Antibody Fv designs against Trypanosoma As/Sb reductase

Target, As/Sb reductase from Trypanosoma: MPANYTYMDPSELVALLDDGERCASVAVIDCRDDDRAEGFIVGSVHFPSSSQLERRIHELAASLEEEGRTVIVFHCSFSQVRGPRAANRFAAALREKAICTLSVYVLRGGWNYFYAVYGVSRPELIVQ

Starting Fv, numbered sequentially along each chain: VH: EVQLQQSGPELVKPGASVKISCKASGYTFTSDYMNWMKQSPEKSLEWIGEIDADNGEATDNQKFKAKATLTVDKSSSTAYMQLKSLTSEDSAVYYCAREDLFYWGQGTSVTVSS VL: DIVLTQSPASLAVSLGQRATISCRASESVEDDGNIFLQWYQQKPGQPPKVLIYAASMLISGVPARFSGSGSGTDFSLNIHPVEEDDIAMYFCQQLKKLPYTFGGGTKLEIK

Predicted structure:
Amino acid sequence: MPANYTYMDPSELVALLDDGERCASVAVIDCRDDDRAEGFIVGSVHFPSSSQLERRIHELAASLEEEGRTVIVFHCSFSQVRGPRAANRFAAALREKAICTLSVYVLRGGWNYFYAVYGVSRPELIVQ
Amino acid sequence: EVQLQQSGPELVKPGASVKISCKASGYTFTSDYMNWMKQSPEKSLEWIGEIDADNGEATDNQKFKAKATLTVDKSSSTAYMQLKSLTSEDSAVYYCAREDLFYWGQGTSVTVSS
Amino acid sequence: DIVLTQSPASLAVSLGQRATISCRASESVEDDGNIFLQWYQQKPGQPPKVLIYAASMLISGVPARFSGSGSGTDFSLNIHPVEEDDIAMYFCQQLKKLPYTFGGGTKLEIK
Repeated sequence: MPANYTYMDPSELVALLDDGERCASVAVIDCRDDDRAEGFIVGSVHFPSSSQLERRIHELAASLEEEGRTVIVFHCSFSQVRGPRAANRFAAALREKAICTLSVYVLRGGWNYFYAVYGVSRPELIVQ
Repeated sequence: EVQLQQSGPELVKPGASVKISCKASGYTFTSDYMNWMKQSPEKSLEWIGEIDADNGEATDNQKFKAKATLTVDKSSSTAYMQLKSLTSEDSAVYYCAREDLFYWGQGTSVTVSS
Repeated sequence: DIVLTQSPASLAVSLGQRATISCRASESVEDDGNIFLQWYQQKPGQPPKVLIYAASMLISGVPARFSGSGSGTDFSLNIHPVEEDDIAMYFCQQLKKLPYTFGGGTKLEIK
């Protein structure tokens, strides 16, 4: 399957989170499991990746629509495997239900890179 | 602490089969794919395949499709790889690793000798 | 399959000097600005350990003397300054396309 998402740089995500109007439409979906204990992005939804996602994916989509979230950003520790797989499955589920109001992204570099760039300079964006 | 504990070394004769285990702890086993790698004595690495630990679906490297069978046992958080019709070319160290390839098992040495 | 060719196969470097390891892919390992190339270190008797992902992003806890660069098909791992702890095998690996594939490895020794 071709990828059903685009990558978003950490600076792009932070610009959205800092925007007083747009921040309410952004949802960050953290696909980590044990490694989320290292710290996470403030307000992110903990939604461990893999086949468990398929069971709950329609519930997640419905919740995000109800909350008015239109920019959905998936990530894991590195955004090389778990995050992209979760994003792709989510986007495929949106297409199956003909949902066109949600845009799906993957955070480039994952938690590891986000923390390297912003962990010290923007501690208010991090929960540790 | 995340650990992938593999079964011990195997010394076997040509034509035999072996089943290598990889027991996971420290994370939710069903949340990740399990990957398997072969490292031959020349130290080259080859990806054998991956298995979804939740639904048991495997994706195999075509090169290994006739050689290796991947399975999981969710109740014991254990992944397995069975190697069949062993030849001396199968002598190697075999690794399991989580989906991100960040955590690797300690390796299982398989030696096939006549 | 994407073939990764590492060079050199073996490298001897004096302490404190620079080691440079090359990895060349038979086709691009890049998609939508994301680079699916990792670097591993493997010490004797141990499994491989990821040092760098996405060609240039350091794994937390890896010393800053390790760096990665490159795009498309040509990549490099740099170690400067080389320390005794760096004696190991080094591998590149691509995650863009199944089957995942590895470079042939580079043995780093102290001269």

All structures and binding effects here are computed, not measured, and may be mistaken.

1. The first mutant combined heavy-chain D54S with light-chain D32T/I35L/S60A. Heavy-chain Asp54 had hydrogen-bonded to target Ser51, while light-chain Asp32, Ile35 and Ser60 had bonded to target Tyr7 and Arg108, Gln80, and Asn112, respectively. Predicted affinity was about unchanged, so the starting design remained the incumbent. Heavy-chain Ser54 rested on target Ser50, and light-chain Thr32 met target Tyr5 and paired backbones with Tyr7. These gains may have offset the lost bonds.

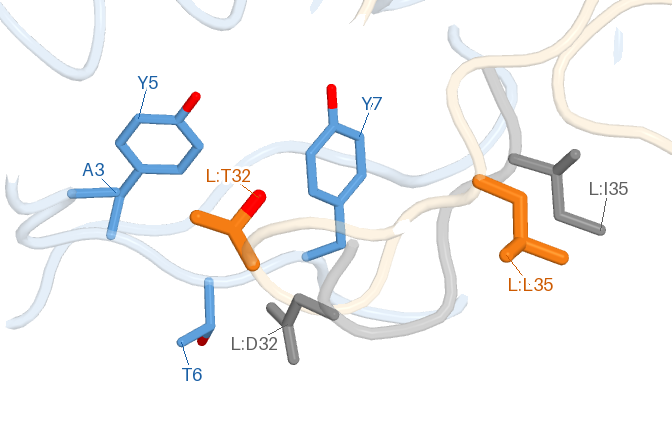
Light-chain D32T/I35L near target Tyr5, Thr6 and Tyr7, with old side chains gray, new ones orange and target residues blue. Here and below, any dashes link polar atoms that lie close in one sampled model; the description keeps to bonds found in a majority of the models.

2. Heavy-chain Y33D replaced a CDR-H1 tyrosine that lay against target Arg85 and hydrogen-bonded to Arg89. The predicted effect was neutral, and the edit was not kept. The aspartate formed a salt bridge with target Arg85, apparently an even trade for the ring's contacts.

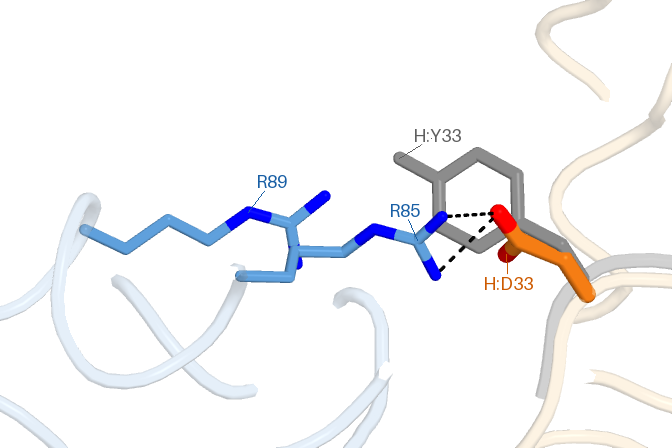
Heavy-chain Y33D with target Arg85 and Arg89.

3. In light-chain D32S/N34T/M57L/K96Y, the outgoing Asp32 had engaged target Tyr7 and Arg108, Asn34 target Tyr7 and Gln80, and Met57 target Gly109 and Tyr113. Lys96 had no stable partner. This mutant scored far below the incumbent. Light-chain Ser32 and Tyr96 made no lasting contact, Thr34 retained only target Tyr7, and Leu57 only target Tyr113. A looser light-chain grip probably contributed, though no single edit could be blamed.

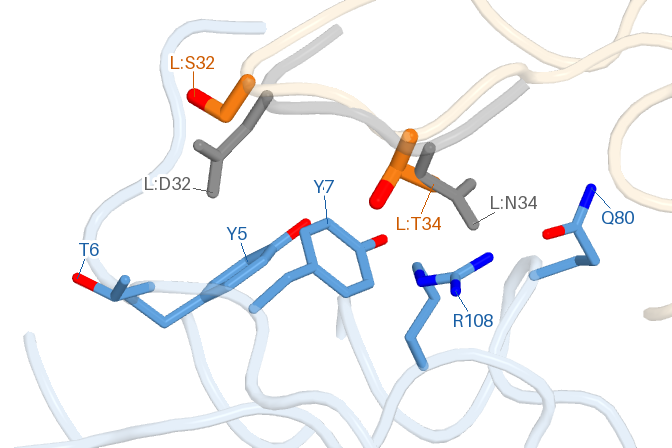
Light-chain D32S/N34T with target Tyr7, Gln80 and Arg108.

4. Light-chain Y53N changed a framework tyrosine nestled against target Phe78, Gln80, Gly109 and Asn112, with hydrogen bonds to Asn112 and the backbones of Gly109 and Tyr113. Predicted affinity was much lower. The asparagine bonded to target Gln80 and the Phe78 backbone but lost Gly109, Asn112 and Tyr113. It was probably too small to fill the space and span both sides.

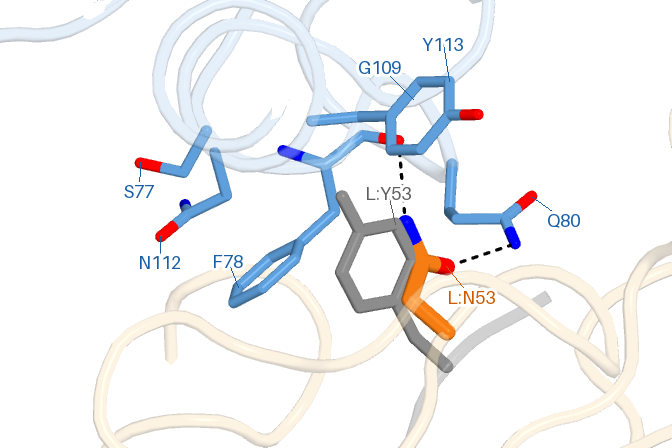
Light-chain Y53N among target Phe78, Gln80, Gly109, Asn112 and Tyr113.

5. Heavy-chain Ser31, in CDR-H1, had bonded through its backbone to target Ser50 before the edit S31N. The predicted effect was positive, and this mutant became the incumbent. Asn31 hydrogen-bonded to target Asp33, while heavy-chain Thr28 gave up its side-chain bond to that residue. The longer amide likely made a better-placed donor for the carboxylate.

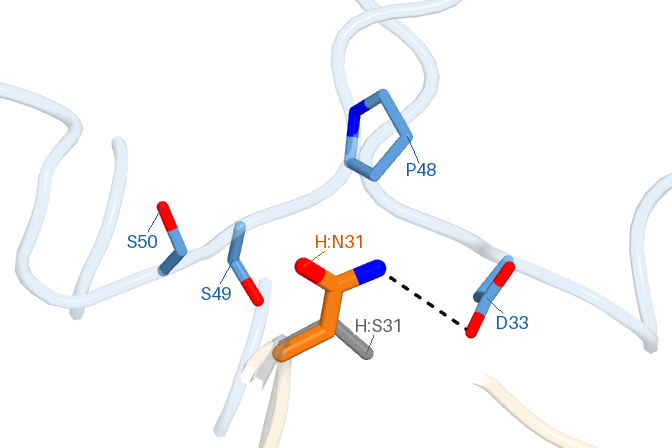
Heavy-chain S31N with target Asp33 and Ser50.

6. Light-chain N34D put an acid in place of a CDR-L1 amide that hydrogen-bonded to target Tyr7 and Gln80. The mutant scored far below the incumbent. Asp34 held on to target Tyr7 but not Gln80, and its light-chain neighbors Asp32 and Ile35 lost backbone bonds to target Arg108 and Gln80. Aspartate cannot donate a side-chain hydrogen bond, and its charge may have unsettled an already acidic loop.

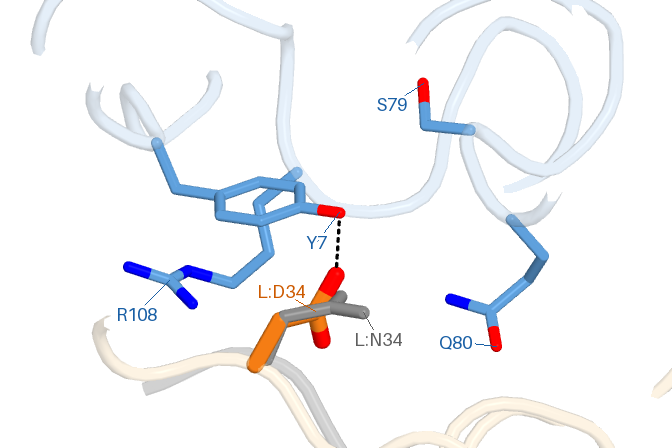
Light-chain N34D with target Tyr7, Gln80 and Arg108.

7. Heavy-chain F102D was paired with light-chain D32S/N34T/F36H. Heavy-chain Phe102 had leaned on target Phe78. Light-chain Asp32 had contacted target Thr6, Tyr7 and Arg108, Asn34 had bonded to target Tyr7 and Gln80, and Phe36 had grazed that same pair. Predicted affinity stayed level, and the incumbent stood. Heavy-chain Asp102 still met target Phe78 but sat near the like-charged Asp35. Light-chain Ser32 and Thr34 bonded to target Arg108, and His36 to target Gln80. That replacement bond may explain why D32S/N34T was tolerated here, although mutant 3 differed in other ways too.

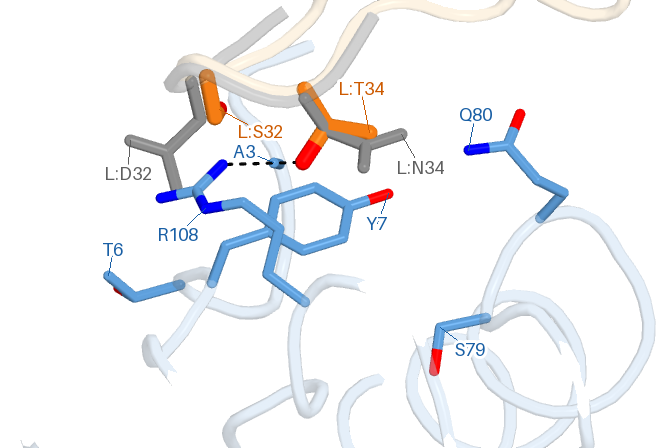
Light-chain D32S/N34T near target Thr6, Tyr7, Gln80 and Arg108.

8. Heavy-chain D32T came with light-chain D32S/A55G/I59V. Heavy-chain Asp32 had only brushed target Arg82. Light-chain Asp32 had contacted target Thr6, Tyr7 and Arg108, Ile59 had rested on target Phe78, and Ala55 had no regular partner. Predicted affinity was higher, and all four edits entered the incumbent. Light-chain Ser32 lay against target Tyr5 and made backbone bonds with Thr6 and Tyr7, while light-chain Phe36 settled onto target Tyr7 and Gln80. Heavy-chain Thr32 and light-chain Gly55 and Val59 made little or no contact. A closer fit along the target's N-terminal strand may have helped, but no edit was isolated.

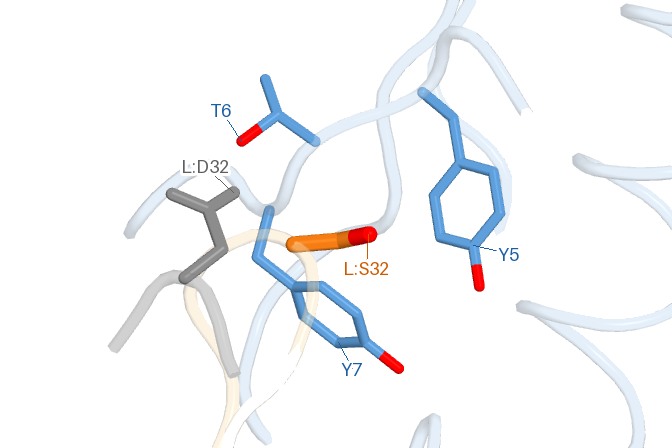
Light-chain D32S beside target Tyr5, Thr6 and Tyr7.

9. Light-chain F36W enlarged the CDR-L1 ring lying on target Tyr7 and Gln80. It scored about level with the incumbent and was set aside. The tryptophan kept both contacts and reached target Pro84, but light-chain Leu95 lost target Val81, perhaps cancelling the gain.

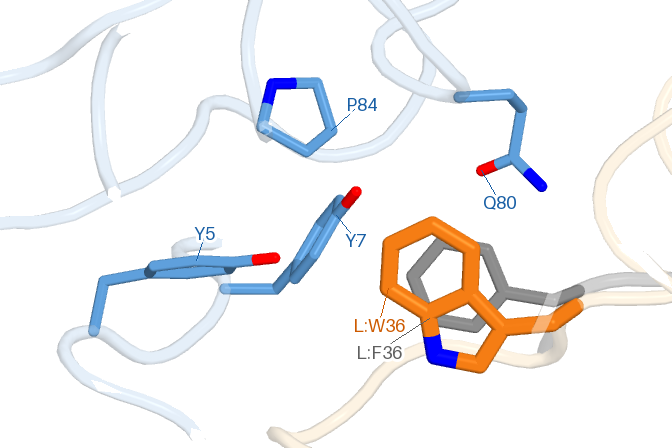
Light-chain F36W with target Tyr7, Gln80 and Pro84.

10. Heavy-chain N31H/D54H/R98Q was combined with light-chain S32V. Heavy-chain Asn31 and Asp54 had bonded to target Asp33 and Ser51, and Arg98 had formed a salt bridge with target Asp34 while close to the like-charged Arg82. Light-chain Ser32 had followed target Tyr5 to Tyr7. The predicted effect was neutral, leaving the incumbent in place. Heavy-chain His31 kept the bond to target Asp33 and added Pro48 and Ser49, His54 moved to target Gln52, and Gln98 disengaged. Light-chain Val32 preserved the backbone bonds. Losing the salt bridge may have been balanced by relief of repulsion and extra packing.

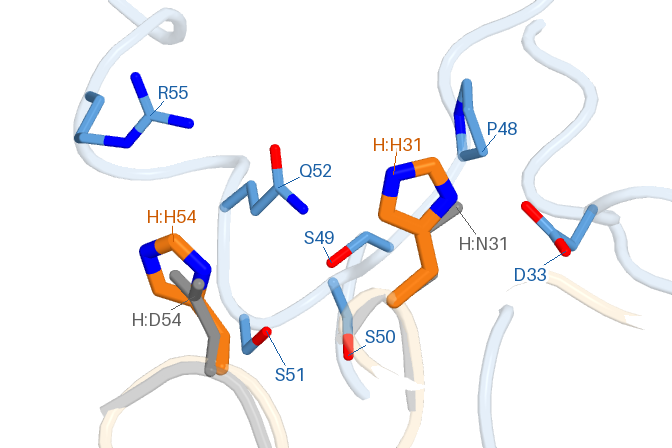
Heavy-chain N31H/D54H with target Asp33, Pro48, Ser49, Ser51 and Gln52.

11. Heavy-chain R98L accompanied light-chain N34D/A54P/L95T. Heavy-chain Arg98 had paired with target Asp34. Light-chain Asn34 had engaged target Tyr7 and Gln80, Ala54 had skimmed target Gln80, and Leu95 had rested on target Val81. Predicted affinity was far lower. The complex could not be modelled reliably, so new contacts were unknown. Light-chain N34D, already costly alone, was a plausible contributor.

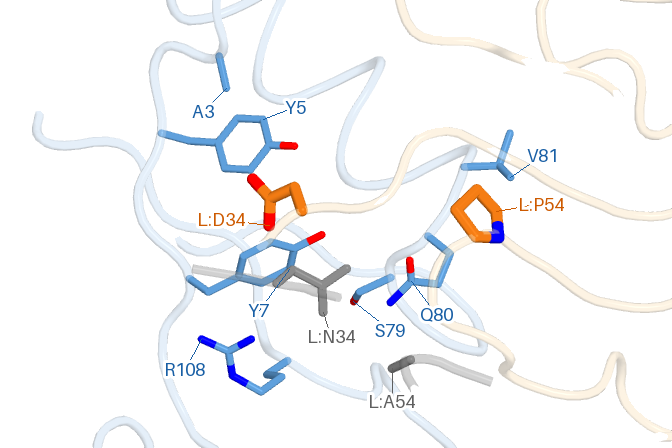
Light-chain N34D/A54P near target Tyr7, Gln80 and Val81.

12. This mutant carried heavy-chain T28N/N55K/E99Q and light-chain N34F. Heavy-chain Thr28 had made a backbone bond to target Asp33, Asn55 had grazed target Ser51, and Glu99 had lain against target Val81 and Arg82 while forming a salt bridge with Arg85. Light-chain Asn34 had contacted target Tyr7 and Gln80. The predicted effect was strongly negative, and no dependable binding arrangement emerged. Removing the heavy-chain acid or the light-chain amide could have mattered, but the edits could not be separated.

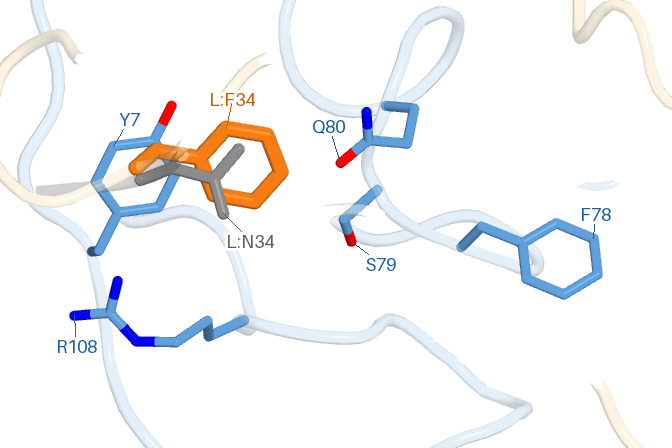
Light-chain N34F near target Tyr7 and Gln80.

13. Heavy-chain N31L swapped the amide bonded to target Asp33 for a hydrocarbon of similar size. The mutant scored below the incumbent. Leucine touched target Asp33 and Pro48 without hydrogen bonding, and heavy-chain Arg98 switched from target Asp34 to Asp33. The position seemed to favor a donor that reached the carboxylate, as asparagine and histidine had.

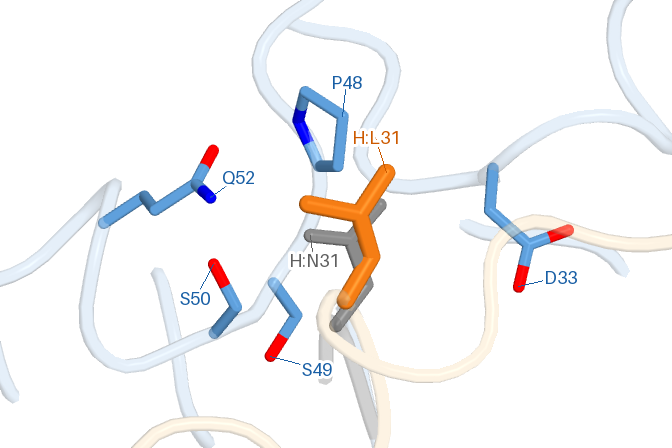
Heavy-chain N31L with target Asp33 and Pro48.

14. Light-chain Y53Q replaced the framework tyrosine spanning target Phe78, Gln80, Gly109 and Asn112. Predicted affinity was much lower. Glutamine retained only the contact with target Phe78. As with asparagine, an amide apparently could not supply both the ring's bulk and the hydroxyl's reach.

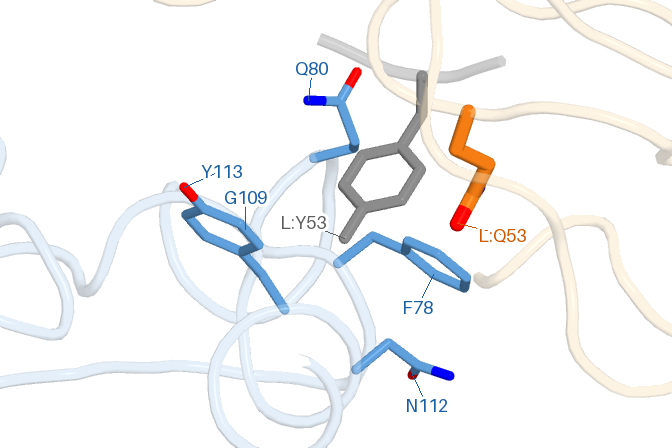
Light-chain Y53Q among target Phe78, Gln80, Gly109 and Asn112.

Mutant 8 was the best overall, carrying heavy-chain S31N/D32T and light-chain D32S/A55G/I59V. It scored far above the starting design, with a confidently predicted interface.

Final sequence: VH: EVQLQQSGPELVKPGASVKISCKASGYTFTNTYMNWMKQSPEKSLEWIGEIDADNGEATDNQKFKAKATLTVDKSSSTAYMQLKSLTSEDSAVYYCAREDLFYWGQGTSVTVSS VL: DIVLTQSPASLAVSLGQRATISCRASESVEDSGNIFLQWYQQKPGQPPKVLIYAGSMLVSGVPARFSGSGSGTDFSLNIHPVEEDDIAMYFCQQLKKLPYTFGGGTKLEIK

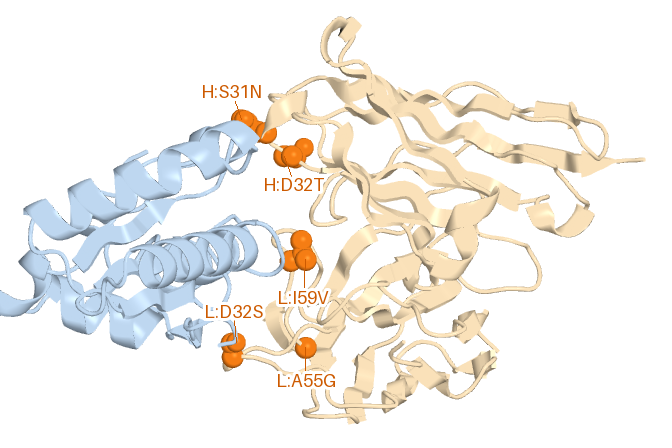
The final complex, with the target pale blue, the binder pale orange and side chains that differ from the start as orange spheres.

For this target, the predictions most clearly favored tyrosine at light-chain 53, between target Phe78, Gln80, Gly109 and Asn112; asparagine at light-chain 34, against target Tyr7 and Gln80; and a hydrogen-bond donor, notably asparagine, at heavy-chain 31, facing target Asp33. Light-chain 32 could meet the target's N-terminal strand through its backbone and accepted several side chains, while light-chain 36 accommodated aromatic rings of different sizes. Heavy-chain Glu50, Glu99 and Asp100 complemented target Arg85 and Arg82, though their individual value was not established. The predictions argued against an amide at light-chain 53, an acid at light-chain 34, leucine at heavy-chain 31 and, more tentatively, giving up the light-chain 34 bond to target Gln80 without a replacement.